The target is the PucR C-terminal helix-turn-helix domain-containing protein from Actinomycetota.

Target sequence: MEVTELAAQTLDRAAEFVAATLGPLAANNPSAARLRESLRVFLDEAENAPRAAVRLHTHRNTVLQRVGRATELLGHPPGERRLAVELALELAHQIGPRVLTQT

Starting binder, a minibinder of 85 residues: QNKSKRKEELLEQLREYQELFPIIFEIIMLLIAAEEDDDDDDDDDDDDDDDDEDRERRRRAIAKFFRLFLRANRALQEELERAQQ

The predicted pose of the binder on its target:
């Protein structure tokens, strides 16, 4: 089995995980991408909105609004299943459209 | 009764990690394999900075997924300790 074929199987499994974990937040569009990035950085900064805002080059209030919207799309607080959410957000960030939901 | 509830919670947590660990591991292996493929067919005098940026980005990604793996292991250990109380 070629490395390309193994990679496709791995990426298919990752895409199923991202879709199951993030729901509508996994959509391949610029609006969802902005929300995912804000949530990813927010969680990476230990839910510190001012620090996340610095990394995202935006205002603290904007981070909180985007995280709130991302949480609505997620359907539960990100602290519920936090490791799964963080893994899915990282897969979306590092891999990109290949693991996102096509609409 | 309460002990049965704690066991069910631990089993549910173990099922979640059972889902997470293969994905993290397989992605790390995939990213490592991609490094080997990038080494082929370079020539001697070419200044190709794009390859260095891609290699560094890939290494940072591997490091990030490895940190997630370590955090998942720590979280599991903490859950097992909590179930022992």
């Amino acid at each position: 089995m070629e490395v390309t074929e193994l990679a496709a199987q791995t990426l298919d499994r990752a895409a199923e995980f991202v879709a199951a974990t993030l729901g509508p937040l996994a959509a391949n569009n610029p609006s969802a991408a902005r929300l995912r990035e804000s949530l990813r950085v927010f969680l990476d900064e230990a839910e510190n909105a001012p620090r996340a805002a610095v990394r995202l080059h935006t205002h603290r209030n904007t981070v909180l609004q985007r995280v709130g919207r991302a949480t609505e799309l997620l359907g539960h607080p990100p602290g519920e299943r936090r490791l799964a959410v963080e893994l899915a957000l990282e897969l979306a960030h590092q891999i990109g459209p290949r693991v996102l939901t096509q609409t | 009764q309460n002990k049965s509830k704690r066991k069910e919670e631990l089993l549910e947590q173990l099922r979640e990690y059972q889902e997470l660990f293969p994905i993290i591991f397989e992605i790390i292996m995939l990213l490592i394999a991609a490094e080997e493929d990038d080494d082929d067919d370079d020539d001697d005098d070419d200044d190709d900075d794009d390859d260095d940026e891609d290699r560094e980005r890939r290494r940072r990604a591997i490091a990030k997924f490895f940190r997630l793996f370590l955090r998942a292991n720590r979280a599991l250990q903490e859950e097992l300790e909590r179930a022992q109380q």

Both the structures and the effects described here are computed: each effect reflects how favorably a structure prediction model rated the interface, and none has been confirmed by experiment.

The first candidate carried two edits in the binder's second helix, leucine 68 to tryptophan and arginine 71 to lysine. Leu68 lay against the target's Leu87 and Glu90. Arg71 touched the target's Leu83 and paired with Glu86, although the target's Arg82, of like charge, was close by. The pair was predicted to be strongly deleterious, and the starting design remained the best design so far. The model no longer placed the binder reliably, so there are no new contacts to read. Tryptophan is much bulkier than leucine and may not have fitted, but this candidate alone cannot separate the two edits.

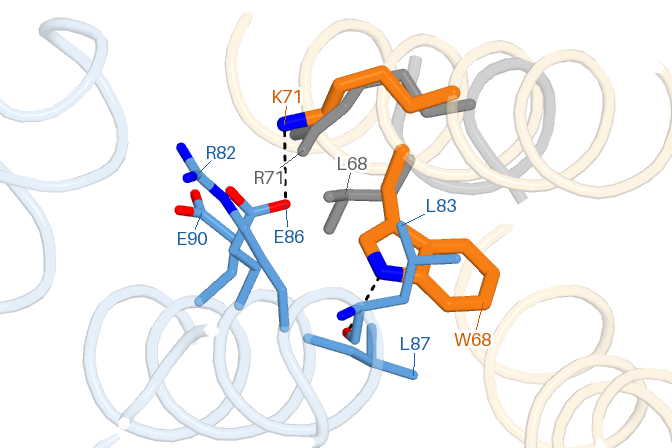
Leucine 68 to tryptophan and arginine 71 to lysine, with the old side chains in gray, the new ones in orange and the target's Arg82, Leu83, Glu86, Leu87 and Glu90 in blue. The close-ups each come from a single predicted structure, whose polar contacts are dashed; the text counts only contacts that most of the models share.

The next candidate changed three residues along the first helix: isoleucine 24 to leucine, isoleucine 27 to leucine and leucine 30 to histidine. Ile24 touched the target's Leu87, Ile27 its Leu91, and Leu30 its Ala7 and Leu11. Together the edits were predicted to be strongly deleterious and were dropped. Again the model gave no dependable placement. The likeliest problem is histidine, a polar side chain put where leucine had met two nonpolar residues, though the reshaped isoleucine positions may have contributed.

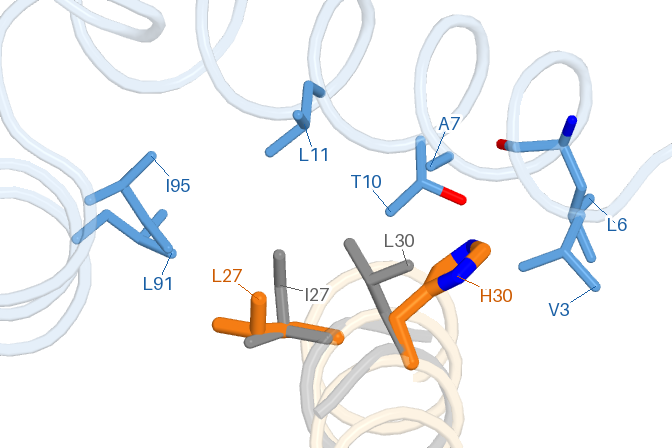
Leucine 30 to histidine and isoleucine 27 to leucine, laid onto the earlier design's pose, near the target's Val3, Leu6, Ala7, Thr10, Leu11, Leu91 and Ile95.

Leucine 30 to alanine was then combined with arginine 71 to glutamate. The old residues were the same Leu30, against the target's Ala7 and Leu11, and the same Arg71, paired with its Glu86. The candidate was predicted to be deleterious, and neither edit was kept. Ala30 now touched only the target's Leu6, and Glu71 sat near Glu86. Binder Ile23 also lost its contact with Leu87, while Glu26 and Leu68 gained contacts with Thr10 and Glu86. A smaller nonpolar side chain and a salt bridge turned into a repulsion could each explain the loss.

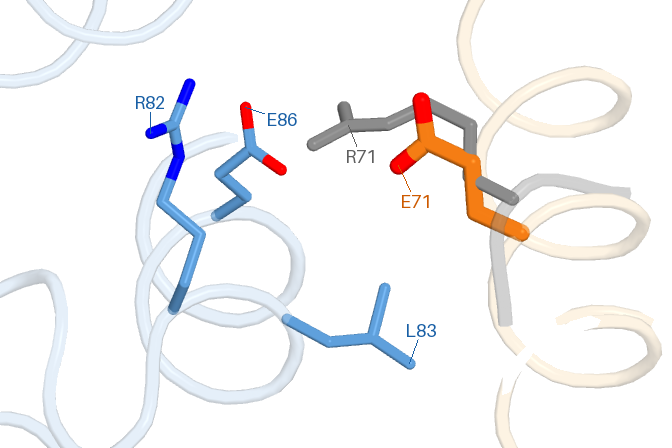
Arginine 71 to glutamate, beside the target's Arg82, Leu83 and Glu86.

Three edits that kept their charge came next: glutamate 16 to aspartate in the first helix, and arginine 57 to lysine and lysine 64 to arginine in the second. Glu16 paired with the target's Arg81, and Arg57 had no steady contact. Lys64 formed salt bridges with the target's Asp44 and Glu90, despite Arg40 nearby. The set was predicted to be beneficial, and all three edits were carried forward into the best design so far. The listed contacts at these positions stayed the same, so they do not explain the gain. Arginine's broader charged group may suit the acidic pair better than lysine's, but the edits were not tested apart.

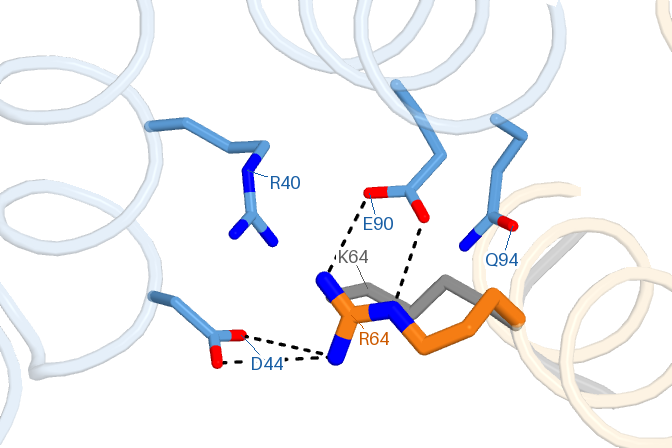
Lysine 64 to arginine, with the target's Arg40, Asp44, Glu90 and Gln94.

Arginine 82 to glutamate and glutamine 84 to alanine followed, both near the end of the binder's second helix. Neither old residue had a steady contact with the target. The change was predicted to be neutral, and the best design so far stayed as it was. The new residues made no steady contact either, which fits positions lying away from the interface, where even a reversed charge seems to matter little.

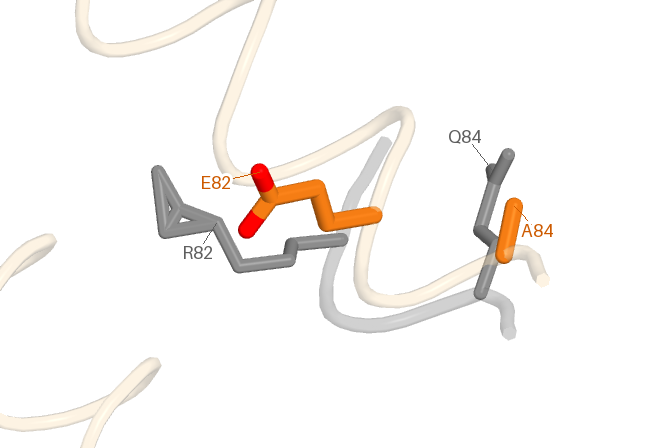
Arginine 82 to glutamate and glutamine 84 to alanine on the binder, with no target residue close enough to be drawn.

The following candidate joined leucine 20 to valine and aspartate 42 to alanine, in the first helix, with alanine 72 to threonine in the second. Leu20 touched the target's Phe17, Leu83, Ala84 and Leu87; Asp42 had no steady contact; Ala72 only grazed Leu83. The trio was predicted to be deleterious and was not kept. Val20 held on to Ala84 and Leu87 but not to Phe17 or Leu83, while Thr72 made a fuller contact with Leu83. Elsewhere, Asp16 lost its salt bridge with Arg81, Ile27 its contact with Thr10, and Arg71 its contact with Leu83. The shorter valine probably filled the space near Phe17 less well, though the other edits cannot be excluded.

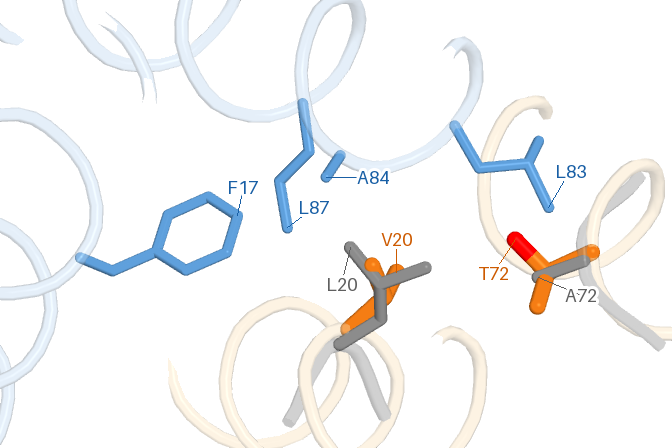
Leucine 20 to valine and alanine 72 to threonine, near the target's Phe17, Leu83, Ala84 and Leu87.

Asparagine 2 to proline, in the loop at the binder's start, was paired with proline 22 to serine, within the first helix. Neither old residue had a steady contact. The pair was predicted to be beneficial, and both edits were carried forward into the best design so far. Ser22 gained a hydrogen bond to the target's Arg13, and the neighboring Glu26 gained one to Thr10, while Asp16 lost its salt bridge with Arg81. A likely reason is that serine offers a polar group where proline's side chain had none, but the share owed to Pro2 is unknown.

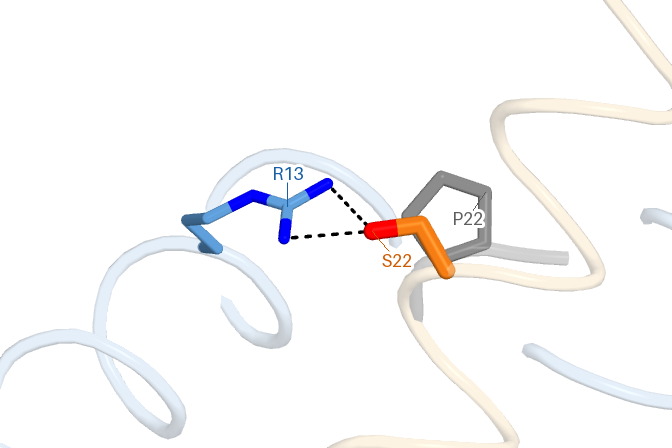
Proline 22 to serine, beside the target's Arg13.

Three edits then brought together lysine 3 to arginine, glutamate 19 to leucine and aspartate 37 to arginine, all in the first helix. Glu19 lay against the target's Phe17; the other two had no steady contact. The result was predicted to be neutral, so the best design so far was unchanged. Leu19 kept the contact with Phe17, Arg37 came only loosely near Val3, and Ile23 gained a contact with Arg13. Leucine may simply have replaced one workable contact with another.

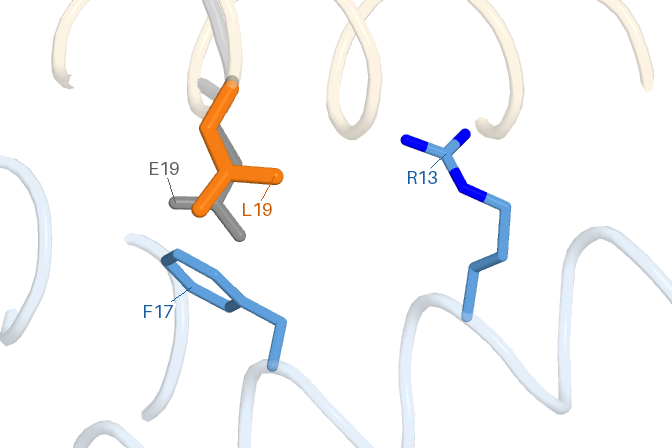
Glutamate 19 to leucine, with the target's Arg13 and Phe17.

Leucine 30 to alanine returned, this time with alanine 61 to glycine and alanine 75 to histidine in the second helix. Leu30 touched the target's Ala7 and Leu11, Ala61 touched Gln94, and Ala75 barely reached Leu83. The candidate was predicted to be strongly deleterious and was set aside. The model offered no trustworthy placement. Lost nonpolar bulk at position 30 is a plausible factor, as is glycine, which tends to loosen helices; the edits cannot be ranked.

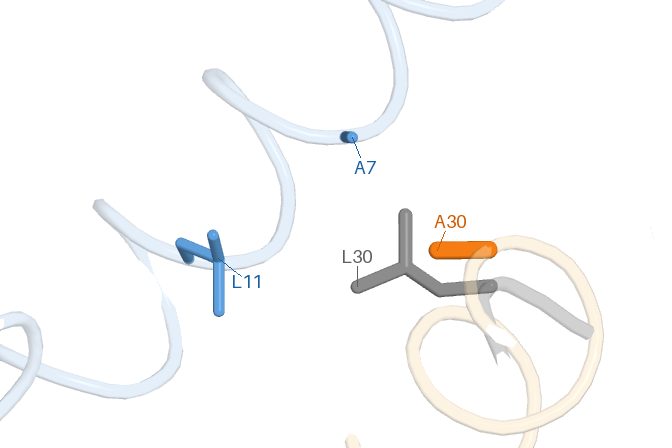
Leucine 30 to alanine, near the target's Ala7 and Leu11.

Glutamate 53 to alanine and alanine 72 to threonine came next, both in the second helix. Glu53 had no steady contact, and Ala72 made only a marginal one with the target's Leu83. They were predicted to be neutral, and the best design so far stood. Both positions behaved as before, with Thr72 still at the margin of Leu83, so little at the interface had changed.

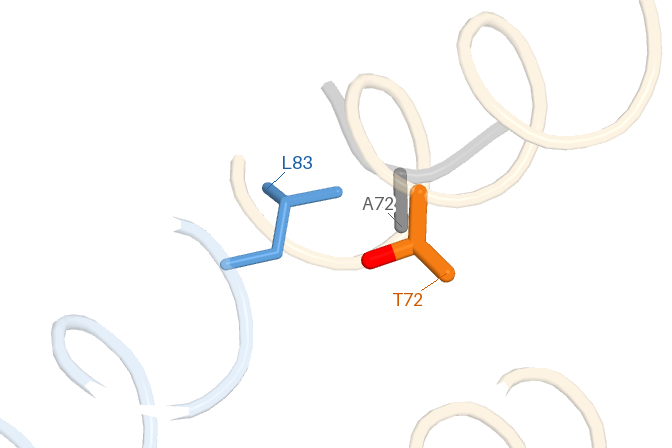
Alanine 72 to threonine, beside the target's Leu83.

Isoleucine 24 to alanine was tried with aspartate 37 to arginine, both in the first helix. Ile24 lay against the target's Leu87, while Asp37 had no steady contact. The pair was predicted to be deleterious and was not kept. Ala24 hardly reached Leu87, Ile23 lost its own contact there, and Leu30 lost Leu11. Arg37 touched nothing steadily and had also been part of a neutral candidate, so the smaller side chain at position 24 is the likelier cause.

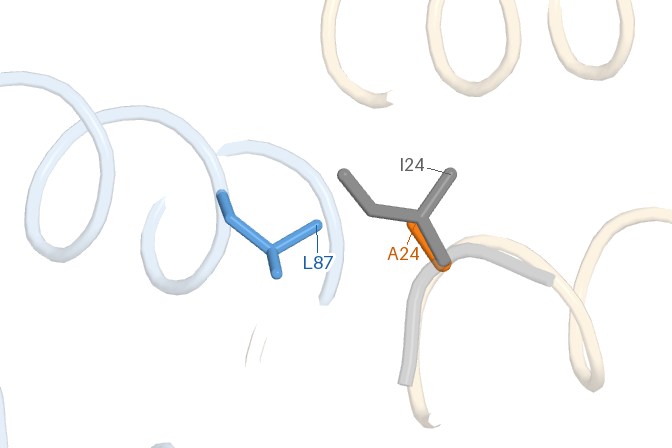
Isoleucine 24 to alanine, beside the target's Leu87.

Another candidate combined glutamate 19 to asparagine, arginine 64 to valine and alanine 72 to serine. Glu19 touched the target's Phe17, Arg64 paired with Asp44 and Glu90, and Ala72 sat at the edge of Leu83. The combination was predicted to be strongly deleterious and was dropped. No reliable placement came with it. Valine cannot form salt bridges, which makes position 64 a strong suspect, though not a proven one.

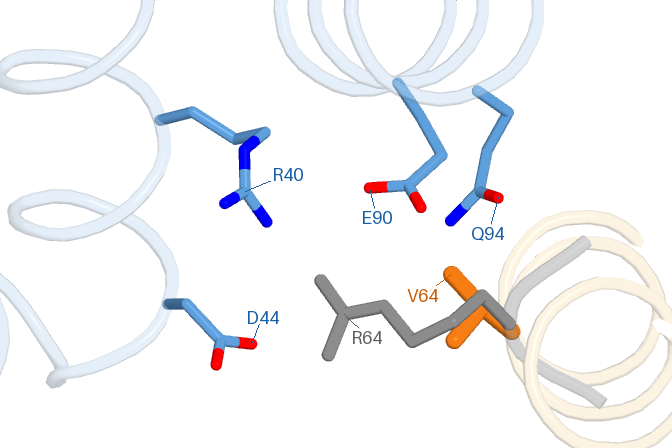
Arginine 64 to valine, with the target's Arg40, Asp44, Glu90 and Gln94.

Leucine 20 to isoleucine and isoleucine 23 to tryptophan changed two neighbors on the contact face of the first helix. Leu20 touched the target's Phe17 and Ala84, and Ile23 touched Phe17 and Leu87. The change was predicted to be strongly deleterious, leaving the best design so far in place. The model lost confidence in how the partners fit together. Tryptophan's size may have been too much for a space that isoleucine filled, but position 20 changed as well.

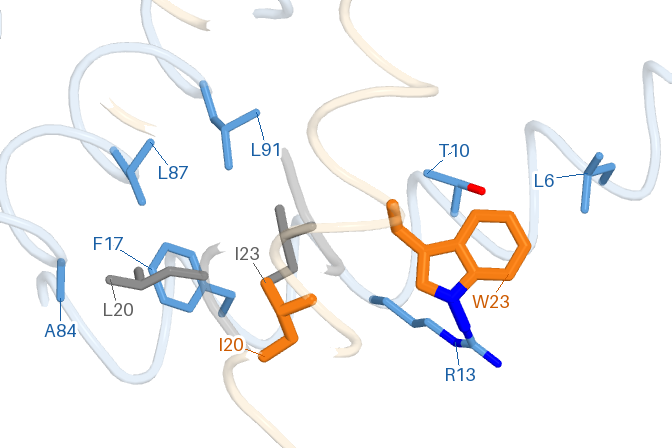
Isoleucine 23 to tryptophan and leucine 20 to isoleucine, near the target's Leu6, Thr10, Arg13, Phe17, Ala84, Leu87 and Leu91.

Glutamate 35 to glutamine, in the first helix, was joined with alanine 72 to threonine. Glu35 had no steady contact, and Ala72 only brushed the target's Leu83. The pair was predicted to be neutral and was not carried forward. Neither position's contacts changed, in keeping with their place outside the main interface.

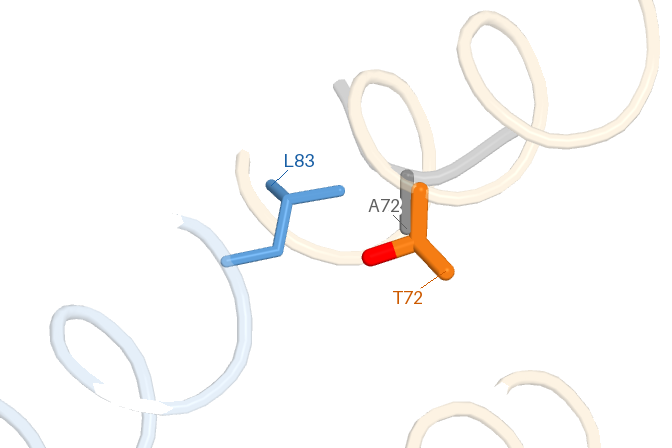
Alanine 72 to threonine, shown with the target's Leu83.

Glutamate 19 to valine was then paired with arginine 71 to lysine. Glu19 lay against the target's Phe17; Arg71 touched Leu83 and paired with Glu86. The edits were predicted to be neutral, and the best design so far was retained. Val19 still met Phe17, and Lys71 kept the salt bridge with Glu86 while losing Leu83. The retained positive charge probably mattered more than the lost contact. It also makes tryptophan 68 the likelier fault in the first candidate.

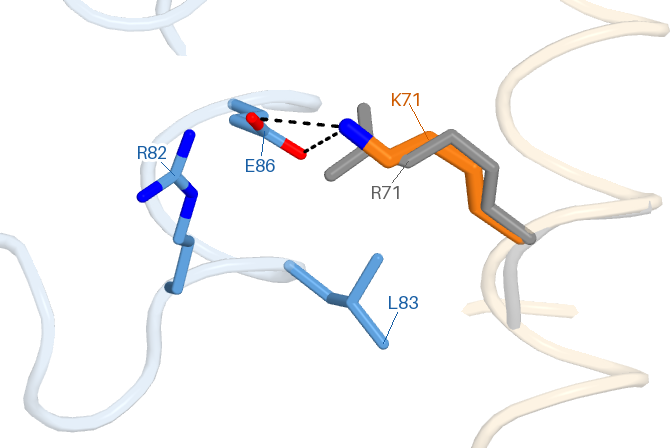
Arginine 71 to lysine, with the target's Arg82, Leu83 and Glu86.

Isoleucine 24 to valine, leucine 30 to proline and arginine 64 to glutamine were made together. Ile24 touched the target's Leu87, Leu30 its Ala7 and Leu11, and Arg64 paired with Asp44 and Glu90. The set was predicted to be strongly deleterious and was not kept. No dependable placement emerged. Proline commonly disrupts helices, and glutamine lacks arginine's charge, so either could be responsible.

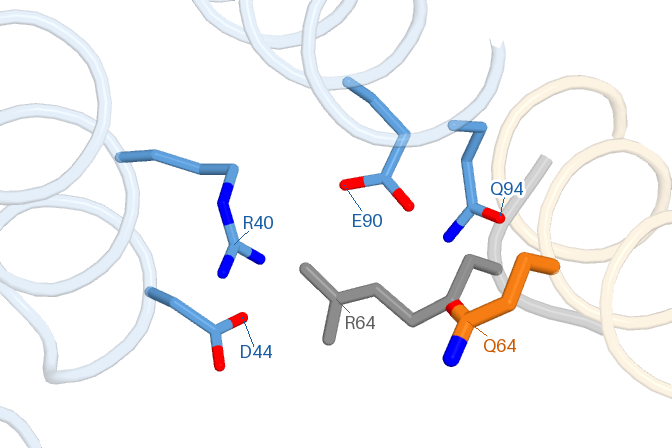
Arginine 64 to glutamine, near the target's Arg40, Asp44, Glu90 and Gln94.

The best design overall was therefore the one carrying asparagine 2 to proline, glutamate 16 to aspartate, proline 22 to serine, arginine 57 to lysine and lysine 64 to arginine. Taken together, these edits were predicted to be strongly beneficial relative to the start.

Final binder sequence: QPKSKRKEELLEQLRDYQELFSIIFEIIMLLIAAEEDDDDDDDDDDDDDDDDEDREKRRRAIARFFRLFLRANRALQEELERAQQ

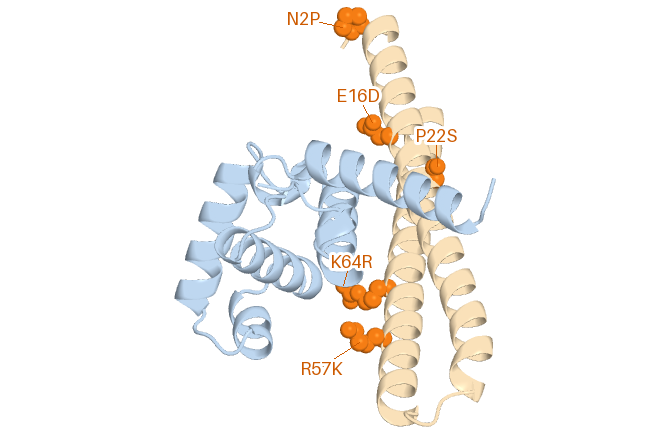
The whole final complex, with the target in pale blue, the binder in pale orange and the side chains that differ from the start as orange spheres.

What this target wants, as far as the predictions go, is a nonpolar ridge on the binder's first helix. Leu20, Ile23, Ile24, Ile27 and Leu30 meet a surface built largely from the target's Ala7, Leu11, Phe17, Ala84, Leu87 and Leu91. The predictions favor keeping these side chains at their present size: every candidate that altered one was rated worse, although other edits always came along. The evidence for keeping Ile24 rather than alanine is the clearest. At position 30, alanine, histidine and proline all appeared in losing sets. On the second helix, Phe65 and Leu68 extend the nonpolar contact around Leu87 and Glu90, and tryptophan at 68 looks risky.

Around that ridge, charge matters. Position 64 favors a basic residue facing the target's Asp44 and Glu90, with arginine in the best design; valine and glutamine both appeared in failed sets. Position 71 also favors a positive charge near Glu86: lysine was tolerated, whereas glutamate belonged to a worse candidate. Ser22, near Arg13, is worth keeping, though its benefit was never separated from that of Pro2. Position 19 appears flexible, since leucine and valine both kept the contact with Phe17. Threonine at position 72 was neutral in two candidates, and changes at residues without target contact, such as 82 and 84, had little predicted effect. The edits to avoid are those that shrink or overfill the nonpolar ridge, or that remove or reverse the positive charges facing the target's acidic residues.